Reshaping a minibinder for tRNA pseudouridine synthase A

The target is tRNA pseudouridine synthase A from an unclassified Flavobacteriales bacterium, possibly just one domain of it: MKDFQKRYLLKISYVGTNYSGWQIQSNASSIQGSIMHCLKFLLNNEISLIVGAGRTDAGVHAINFFAHFDYLHELDCDHLSYKLNRFLSPDISIHYVRPISNNFHARFSAISRRYEYWISNFKDPFLYKRSYFLYNNIDFQKINDGAKIFIGTHNFSNFSKTKCSNNICIVHSTSWIQKKEVLVFSITANRFLHNMVRSIVGSLIYLGLNKITLTDLESYLNNENNCKFTYSVPACGLHLVNVKYPKKYSIEDN

The starting binder has 85 residues: GRVFYTGELEDLDADELSELADDMAVYYADQFGYTVLDWWWAMDPDDHNIVIFYFQFMDDDGDEHRFALTAISIDGKLHLSLRRI

Folding the sequences together gives this model.
Amino acid sequence: MKDFQKRYLLKISYVGTNYSGWQIQSNASSIQGSIMHCLKFLLNNEISLIVGAGRTDAGVHAINFFAHFDYLHELDCDHLSYKLNRFLSPDISIHYVRPISNNFHARFSAISRRYEYWISNFKDPFLYKRSYFLYNNIDFQKINDGAKIFIGTHNFSNFSKTKCSNNICIVHSTSWIQKKEVLVFSITANRFLHNMVRSIVGSLIYLGLNKITLTDLESYLNNENNCKFTYSVPACGLHLVNVKYPKKYSIEDN
Amino acid sequence: GRVFYTGELEDLDADELSELADDMAVYYADQFGYTVLDWWWAMDPDDHNIVIFYFQFMDDDGDEHRFALTAISIDGKLHLSLRRI
């Protein structure tokens, strides 16, 4: 019988500050490109392209990110993980490599994703490029009330930067949690549109600064093609913190 | 056949590639009588004129169908090869 390609899962974390996002693009450094370069060096040119769980834009971070690739031969996955971590920038960590079902697809098998957006209320050098430093005080009650509006099934076209044929997303949960050093927005959905979380957070900040009302916010969500919300918070505060997969793939739910 | 893009794929940025992927997904879903669930793409790290597009479709019975479309731009024209995955 001819050899079949075997599918391998990568669990990855990265600081996105010095990258033009996950996706390889011409004339720009990317997380995907960095990992592909190392894999091709270590495994020759016989590997497939790496397929990631989603797109993170320039400057966005990932705490728990997943990707897959195919390779013709058996791999010593622990040894490969070790070598990858030795060659990759300190910005990128490979938590593990392991075999996975050929039916697994890092993007299409995902059930949901969870993002956090981090806002600091003082200039904190330990959160530099990892949070959005916001000079103004925001009304915590208002941003809590606003966050609840997004829960459920909606057309999110007014919170996206790009044109898309399908703008329906199901948001499972939202929350604001004030921690000692950082205010954290958390959102979980089945899928996200381009720039969607950063636009949602931008709208909630405007609500909390009394620049828009709750009724204005509802209008953006209910009046899908009339007026996009135009403010987007900086990428540096955004973290992809979890991607959930069906239990049959034995991937941890963080 | 349908012409999705004329030019070199390496000249497209990530937003433009995503719009192309969406246009292709809509076209192929219509050809099969499927609904578009999602799409994706990956650019070859060594030849940016090679892009693989991925499609996730649903049929009328609720069953999922996945495809990969290898796209290569040569002299400003796309050469396409679709396969089920």
């Amino acid at each position: 019988m001819k050899d079949f390609q075997k599918r391998y899962l990568l669990k990855i974390s990265y600081v996105g500050t010095n990258y033009s996002g996950w996706q390889i693009q011409s004339n720009a450094s990317s997380i995907q490109g960095s990992i592909m370069h190392c894999l091709k060096f270590l495994l020759n040119n016989e590997i497939s392209l790496i397929v990631g769980a989603g797109r993170t834009d320039a400057g966005v971070h990932a705490i728990n990110f997943f990707a897959h690739f195919d390779y013709l031969h058996e791999l010593d996955c622990d040894h490969l993980s070790y070598k990858l971590n030795r060659f990759l920038s300190p910005d990128i960590s490979i938590h593990y490599v392991r075999p996975i079902s050929n039916n697994f697809h890092a993007r299409f098998s995902a059930i949901s994703r969870r993002y956090e957006y981090w806002i600091s209320n003082f200039k904190d050098p330990f959160l530099y490029k990892r949070s959005y430093f916001l000079y103004n005080n925001i009304d915590f009650q208002k941003i809590n009330d606003g966050a609840k509006i997004f829960i459920g099934t909606h057309n999110f076209s007014n919170f996206s930067k790009t044109k898309c044929s399908n703008n329906i997303c199901i948001v499972h949960s939202t929350s604001w949690i004030q921690k000692k050093e950082v205010l954290v927005f958390s959102i979980t959905a089945n899928r996200f549109l381009h720039n969607m979380v950063r636009s949602i957070v931008g709208s909630l900040i405007y609500l909390g600064l009394n620049k828009i009302t709750l009724t204005d916010l509802e209008s953006y969500l209910n009046n899908e093609n009339n007026c996009k919300f135009t403010y987007s918070v900086p990428a540096c505060g955004l973290h992809l913190v979890n991607v959930k997969y069906p239990k049959k793939y034995s991937i941890e739910d963080n | 056949g349908r012409v999705f893009y004329t030019g070199e794929l390496e000249d497209l940025d990530a937003d433009e590639l995503s719009e192309l992927a969406d246009d292709m997904a809509v076209y192929y879903a219509d050809q099969f009588g499927y609904t578009v669930l999602d799409w994706w793409w990956a650019m070859d790290p060594d030849d940016h004129n090679i892009v693989i597009f991925y499609f996730q479709f649903m049929d009328d019975d609720g069953d999922e169908h996945r495809f990969a479309l290898t796209a290569i731009s040569i002299d400003g024209k796309l050469h396409l090869s679709l396969r089920r995955i």

The site is mostly loops. The binder's first strand runs past the target's Gln23, Leu49, Arg55, Arg107 and Phe108, its first helix reaches Thr162, Cys164 and Ser165, and its loops meet Ser26 and Lys40. All structures and binding outcomes here come from computation, and none has been checked by experiment.

Each mutant is compared with the working design, the best one so far. Changes always refer to binder residues.

Problem: What does Glu10Arg + Gln56Ile do to the starting binder?

Solution: Computed binding goes down sharply, and the model cannot place the mutant reliably. Glu10, in a loop, had hydrogen-bonded through backbone to the target's Ser26, while Gln56, on the second strand, had hydrogen-bonded to the backbone of the target's Phe108. Isoleucine cannot supply that side-chain bond, but the charge reversal at position 10 could also be responsible.

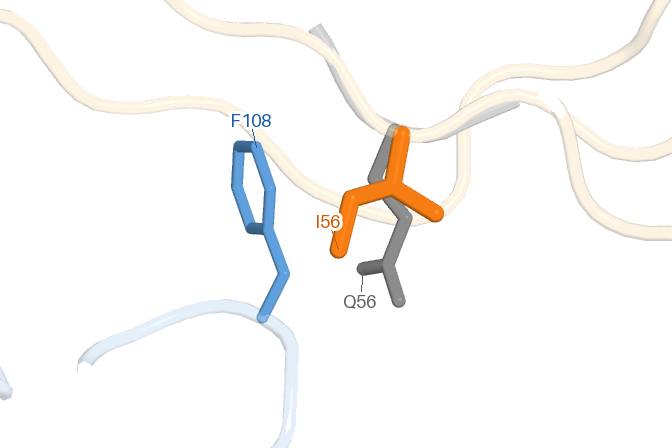
Gln56Ile beside the target's Phe108, overlaid on the earlier pose, with the old side chain gray, the new one orange and target residues blue. Each close-up shows one of several predicted models, with close polar atoms joined by dashes; the text follows the consensus of the predictions, so the two can differ.

Problem: How does Glu19Trp + Ile52Val fare?

Solution: There is a large drop in computed binding, with no trustworthy pose. Glu19, on the first helix, only grazed the target's Lys163, and Ile52, on the second strand, rested against its Leu49. Adding bulk at one spot or trimming a hydrophobic contact at the other might each do harm.

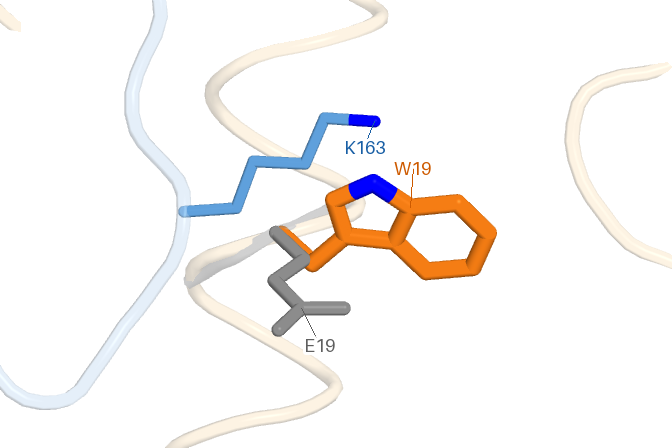
Glu19Trp near the target's Lys163, overlaid on the earlier pose.

Problem: What happens with Gln56Leu alone?

Solution: Computed binding falls steeply, and the binder's placement is again uncertain. Leucine is close to glutamine in size but lacks the amide that bonded to the target's Phe108 backbone. The starting design may depend on that bond.

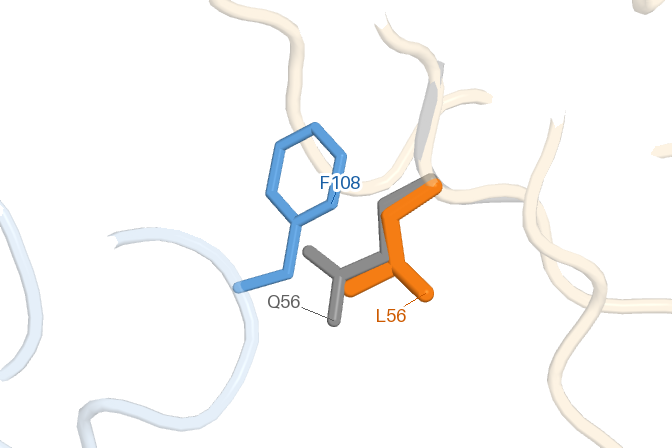
Gln56Leu beside the target's Phe108, overlaid on the earlier pose.

Problem: What comes of Val26Ile + Tyr54Phe?

Solution: Computed binding goes up, making this the working design. On the first helix, Ile26 settles against the target's Ser165, which valine only brushed. On the second strand, Phe54 keeps tyrosine's contacts with the target's Val51 and Phe108. Better reach could help, as could shedding a hydroxyl beside hydrophobic neighbors, but the pair cannot be separated.

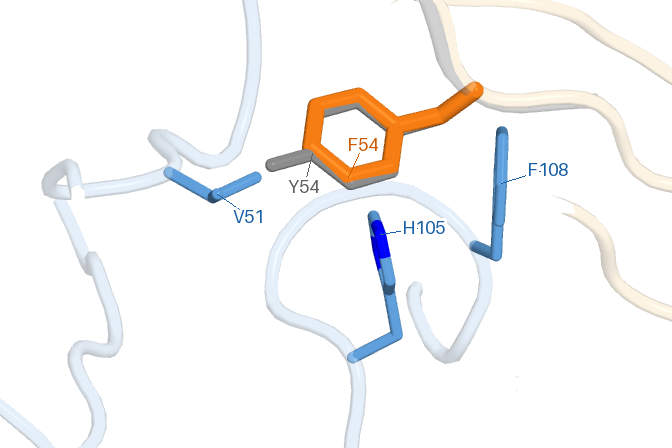
Tyr54Phe with the target's Val51, His105 and Phe108.

Problem: What is the effect of Trp40Asn?

Solution: Computed binding rises, and the change is carried forward. Trp40, on the first strand, had spread across the target's Gln23, Gly54, Arg55, Arg107 and Phe108. Asn40 stays against Arg107 and hydrogen-bonds to Arg55, which the binder's Trp39 now touches too.

The gain comes even though the binder's Asp15 loses its salt bridge to Arg55 and its Ala14 loses a backbone hydrogen bond to the target's Gln25. This arginine-lined spot seems to suit a small polar group better than a broad ring.

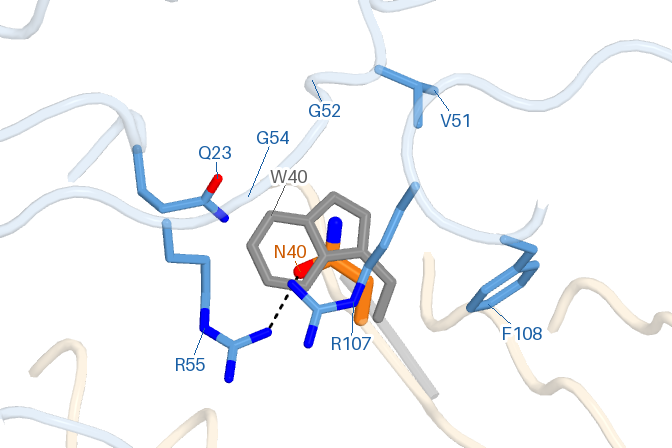
Trp40Asn among target residues including Gln23, Arg55, Arg107 and Phe108.

Problem: What does Gln56Leu do in this background?

Solution: Computed binding holds steady, so the working design keeps glutamine. Leu56 gives up the hydrogen bond but still leans on the target's Phe108, and the binder's Leu37 gains a backbone hydrogen bond to the target's Asn166. The same change was very costly in the starting design, so the improved interface may rely less on this one bond.

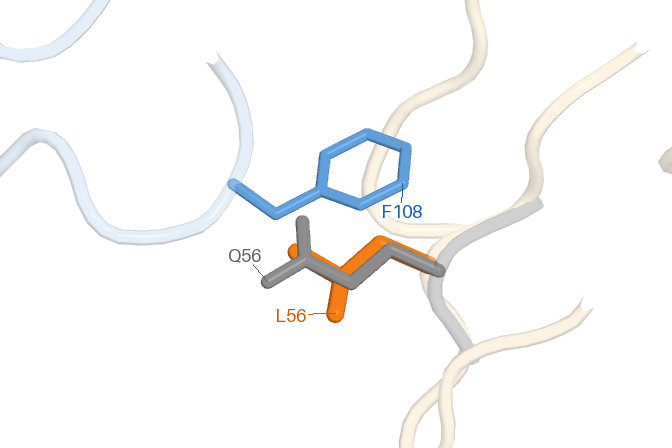
Gln56Leu next to the target's Phe108.

Problem: How does the design respond to Glu10Asn + Asp22Leu?

Solution: Computed binding drops a long way, leaving no dependable pose. Asp22, on the first helix, had nestled against the target's Cys164 and Ser165, hydrogen-bonding to the serine's side chain and backbone. Leucine's side chain can do no such bonding. That is a plausible cause, though the change at Glu10, by the target's Ser26, may contribute.

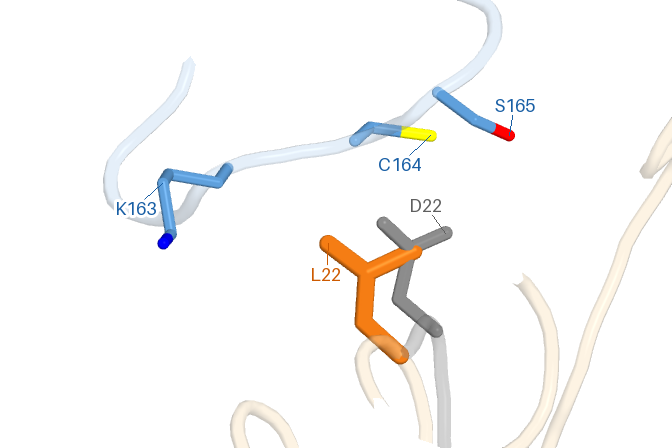
Asp22Leu with the target's Lys163, Cys164 and Ser165.

Problem: Does Met24Leu make a difference?

Solution: Computed binding is essentially unchanged, and methionine stays. Position 24 is on the first helix, but neither side chain makes lasting contact with the target, so a neutral result is reasonable for one hydrophobic residue replacing another.

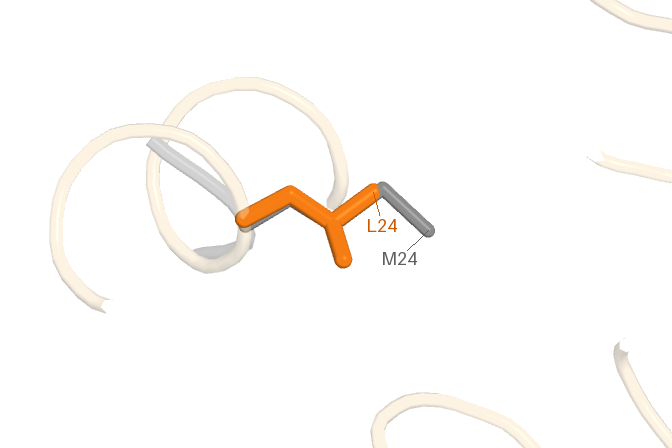
Met24Leu, with no target residue close enough to draw.

Problem: What about Asp22Ser + Gln56His?

Solution: The result is a steep decline in computed binding. Ser22 only skims the target's Lys163, Cys164 and Ser165, without aspartate's hydrogen bonds. His56 touches the target's Phe108 but does not bond to its backbone. Since leucine was tolerated at position 56 in this background, suspicion leans toward position 22, although histidine is not tested alone.

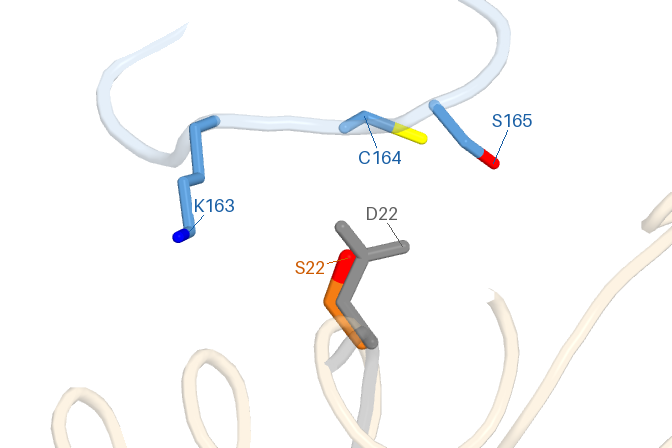
Asp22Ser beside the target's Lys163, Cys164 and Ser165.

Problem: Where does Phe55Asp + Gln56Val lead?

Solution: Computed binding goes far down, and the model finds no convincing placement. On the second strand, Phe55 had only slight contact with the target's Phe108, so it may serve mainly the binder's own fold, which a charged replacement could unsettle. Valine also removes Gln56's hydrogen-bonding group.

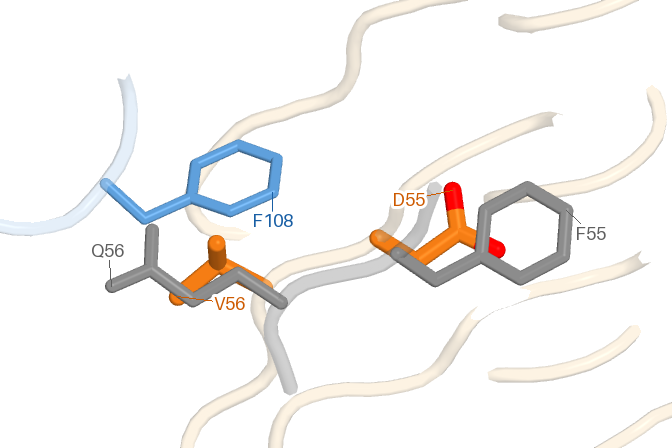
Phe55Asp + Gln56Val near the target's Phe108.

Problem: What follows from Trp41His + His48Thr?

Solution: Computed binding suffers heavily, and the pose becomes unreliable. Trp41, on the first strand, had lain against the target's Gln23 with a backbone hydrogen bond. His48, in the loop that follows, had touched and hydrogen-bonded to the target's Ser26. Both replacements are smaller and may leave this stretch poorly supported.

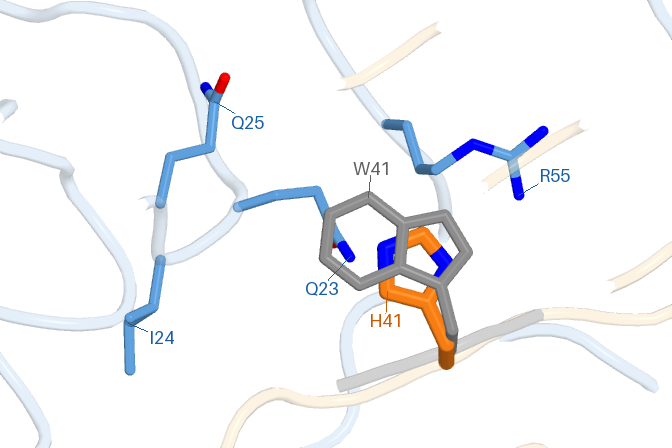
Trp41His with the target's Gln23, Ile24, Gln25 and Arg55, overlaid on the earlier pose.

Problem: How does Asn40Asp + Ala42Asp turn out?

Solution: Computed binding goes up, and this mutant becomes the working design. Asp40 forms salt bridges with the target's Arg55 and Arg107 and hydrogen-bonds to its Gln23. Farther along the strand, Ala42 had been making only glancing contacts, whereas Asp42 hydrogen-bonds to the target's Gln32 and presses on Leu49. The binder's Phe54 loses its contact with the target's Val51.

A carboxylate keeps asparagine's compact shape while complementing the arginines' charge, which probably helps. Both aspartates gain contacts, however, so neither can claim the credit alone.

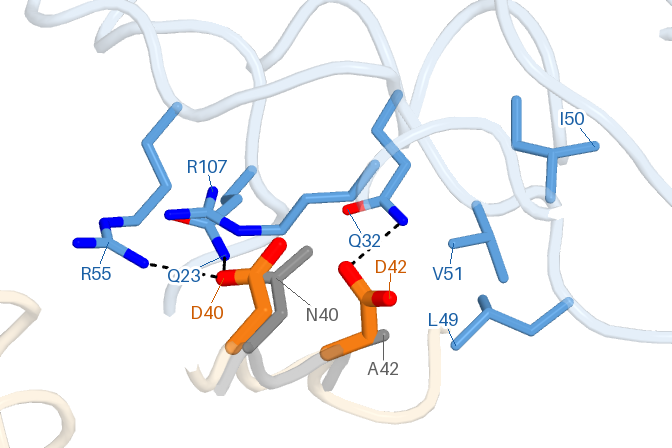
Asn40Asp + Ala42Asp among target residues including Gln23, Gln32, Leu49, Arg55 and Arg107.

Problem: What does Asp38Ser + Phe55Ile do?

Solution: Computed binding goes down markedly. Asp38, on the first strand, had formed a salt bridge with the target's Arg107 and rested on Phe108, and serine hardly reaches either. Ile55, like phenylalanine, only brushes Phe108.

The binder's Gln56 and Arg66 also lose their hydrogen bonds to the target's Phe108 and Ser109, respectively, while its Val36 gains a backbone bond to the target's Asn166. The missing charge may loosen this region, though altered packing at position 55 could too.

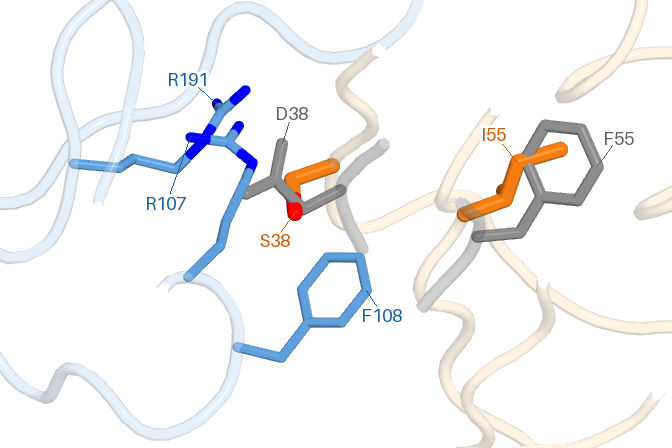
Asp38Ser + Phe55Ile with the target's Arg107, Phe108 and Arg191.

Problem: What is the outcome of Ala14Thr?

Solution: Computed binding stays level, and the change is not kept. On the first helix, threonine rests against the target's Gln25, which alanine only grazed. The added contact apparently counts for little.

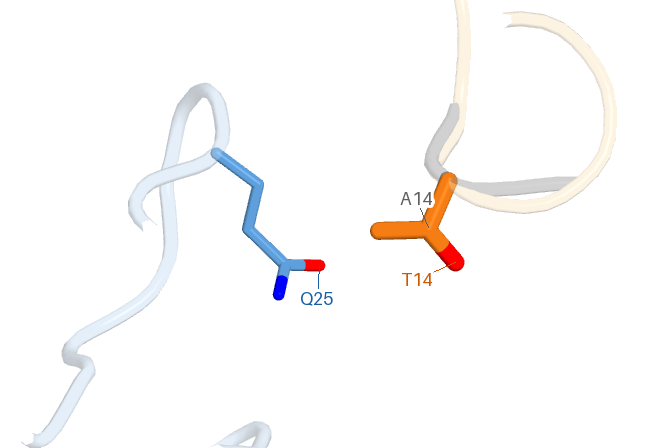
Ala14Thr next to the target's Gln25.

Problem: How does Asp22Glu + Arg66Gln compare?

Solution: Computed binding goes down. Glu22 preserves the hydrogen bonds to the target's Ser165 but fits against it less closely. On the third strand, Gln66 still touches the target's Phe108 but loses arginine's hydrogen bonds to Ser109 and the Asn103 backbone.

The binder's Ala14 and Trp39 gain backbone hydrogen bonds to the target's Gln25 and Arg55, while its Asp15 slips off the target's Thr162. Losing arginine's reach is a plausible cause of the decline, but the longer acid at position 22 may share the blame.

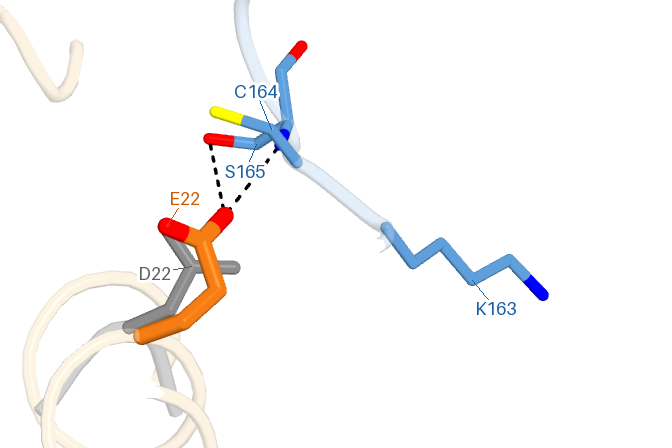
Asp22Glu beside the target's Lys163, Cys164 and Ser165.

Problem: What results from Ala14Ile + Asp15Asn?

Solution: Computed binding scarcely moves, so the working design stands. Ile14 lies against the target's Gln25, while Asn15 trades aspartate's contact with the target's Thr162 for a light touch on it and His194. This end of the helix seems tolerant, although a gain and a loss could be cancelling.

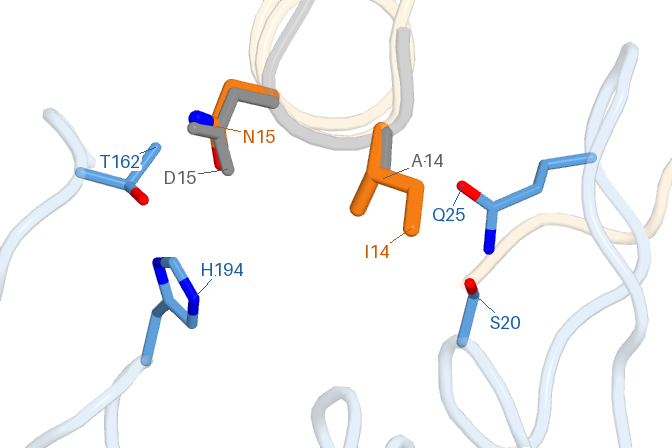
Ala14Ile + Asp15Asn with the target's Ser20, Gln25, Thr162 and His194.

The best design overall carries Val26Ile + Trp40Asp + Ala42Asp + Tyr54Phe. Its computed binding is far above the starting binder's, and its interface is modelled with confidence.

Its sequence is: GRVFYTGELEDLDADELSELADDMAIYYADQFGYTVLDWDWDMDPDDHNIVIFFFQFMDDDGDEHRFALTAISIDGKLHLSLRRI

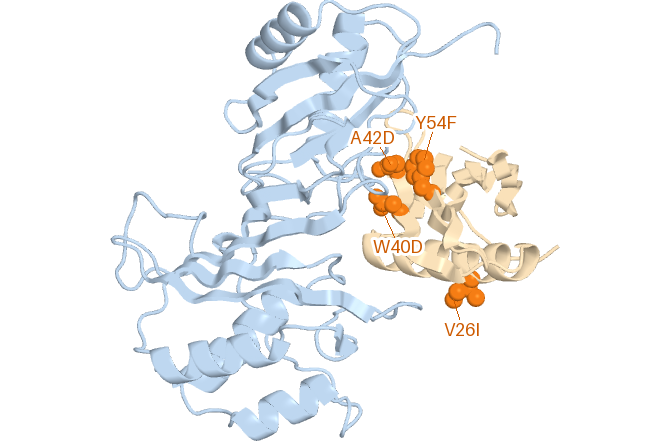
The final complex, with the target pale blue, the binder pale orange and side chains that differ from the start shown as orange spheres.

For this target, the predictions favor a binder strand bearing short acidic side chains: Asp38 and Asp40 facing the target's Arg107, Asp40 also reaching Arg55, and Asp42 meeting Gln32. Around the target's Phe108, they favor the binder's aromatic Phe54 and long, hydrogen-bonding Arg66, with Gln56 the safer choice at its position. On the helix, the binder's Asp22 offers a carboxylate to the target's Ser165, with hydrophobic Ile26 alongside. The binder's Trp41, Met43, Pro45 and His48 cover the target's loop from Gln23 to Ser26, and its Asp46 pairs with the target's Lys40.

The predictions argue against tryptophan at binder position 40. They also suggest caution about removing the acids at 22 and 38, shortening Arg66, or replacing Glu10, Trp41, His48 or Phe55, though that evidence comes entirely from paired changes. The changes tried at binder positions 14, 15 and 24 make little difference to computed binding.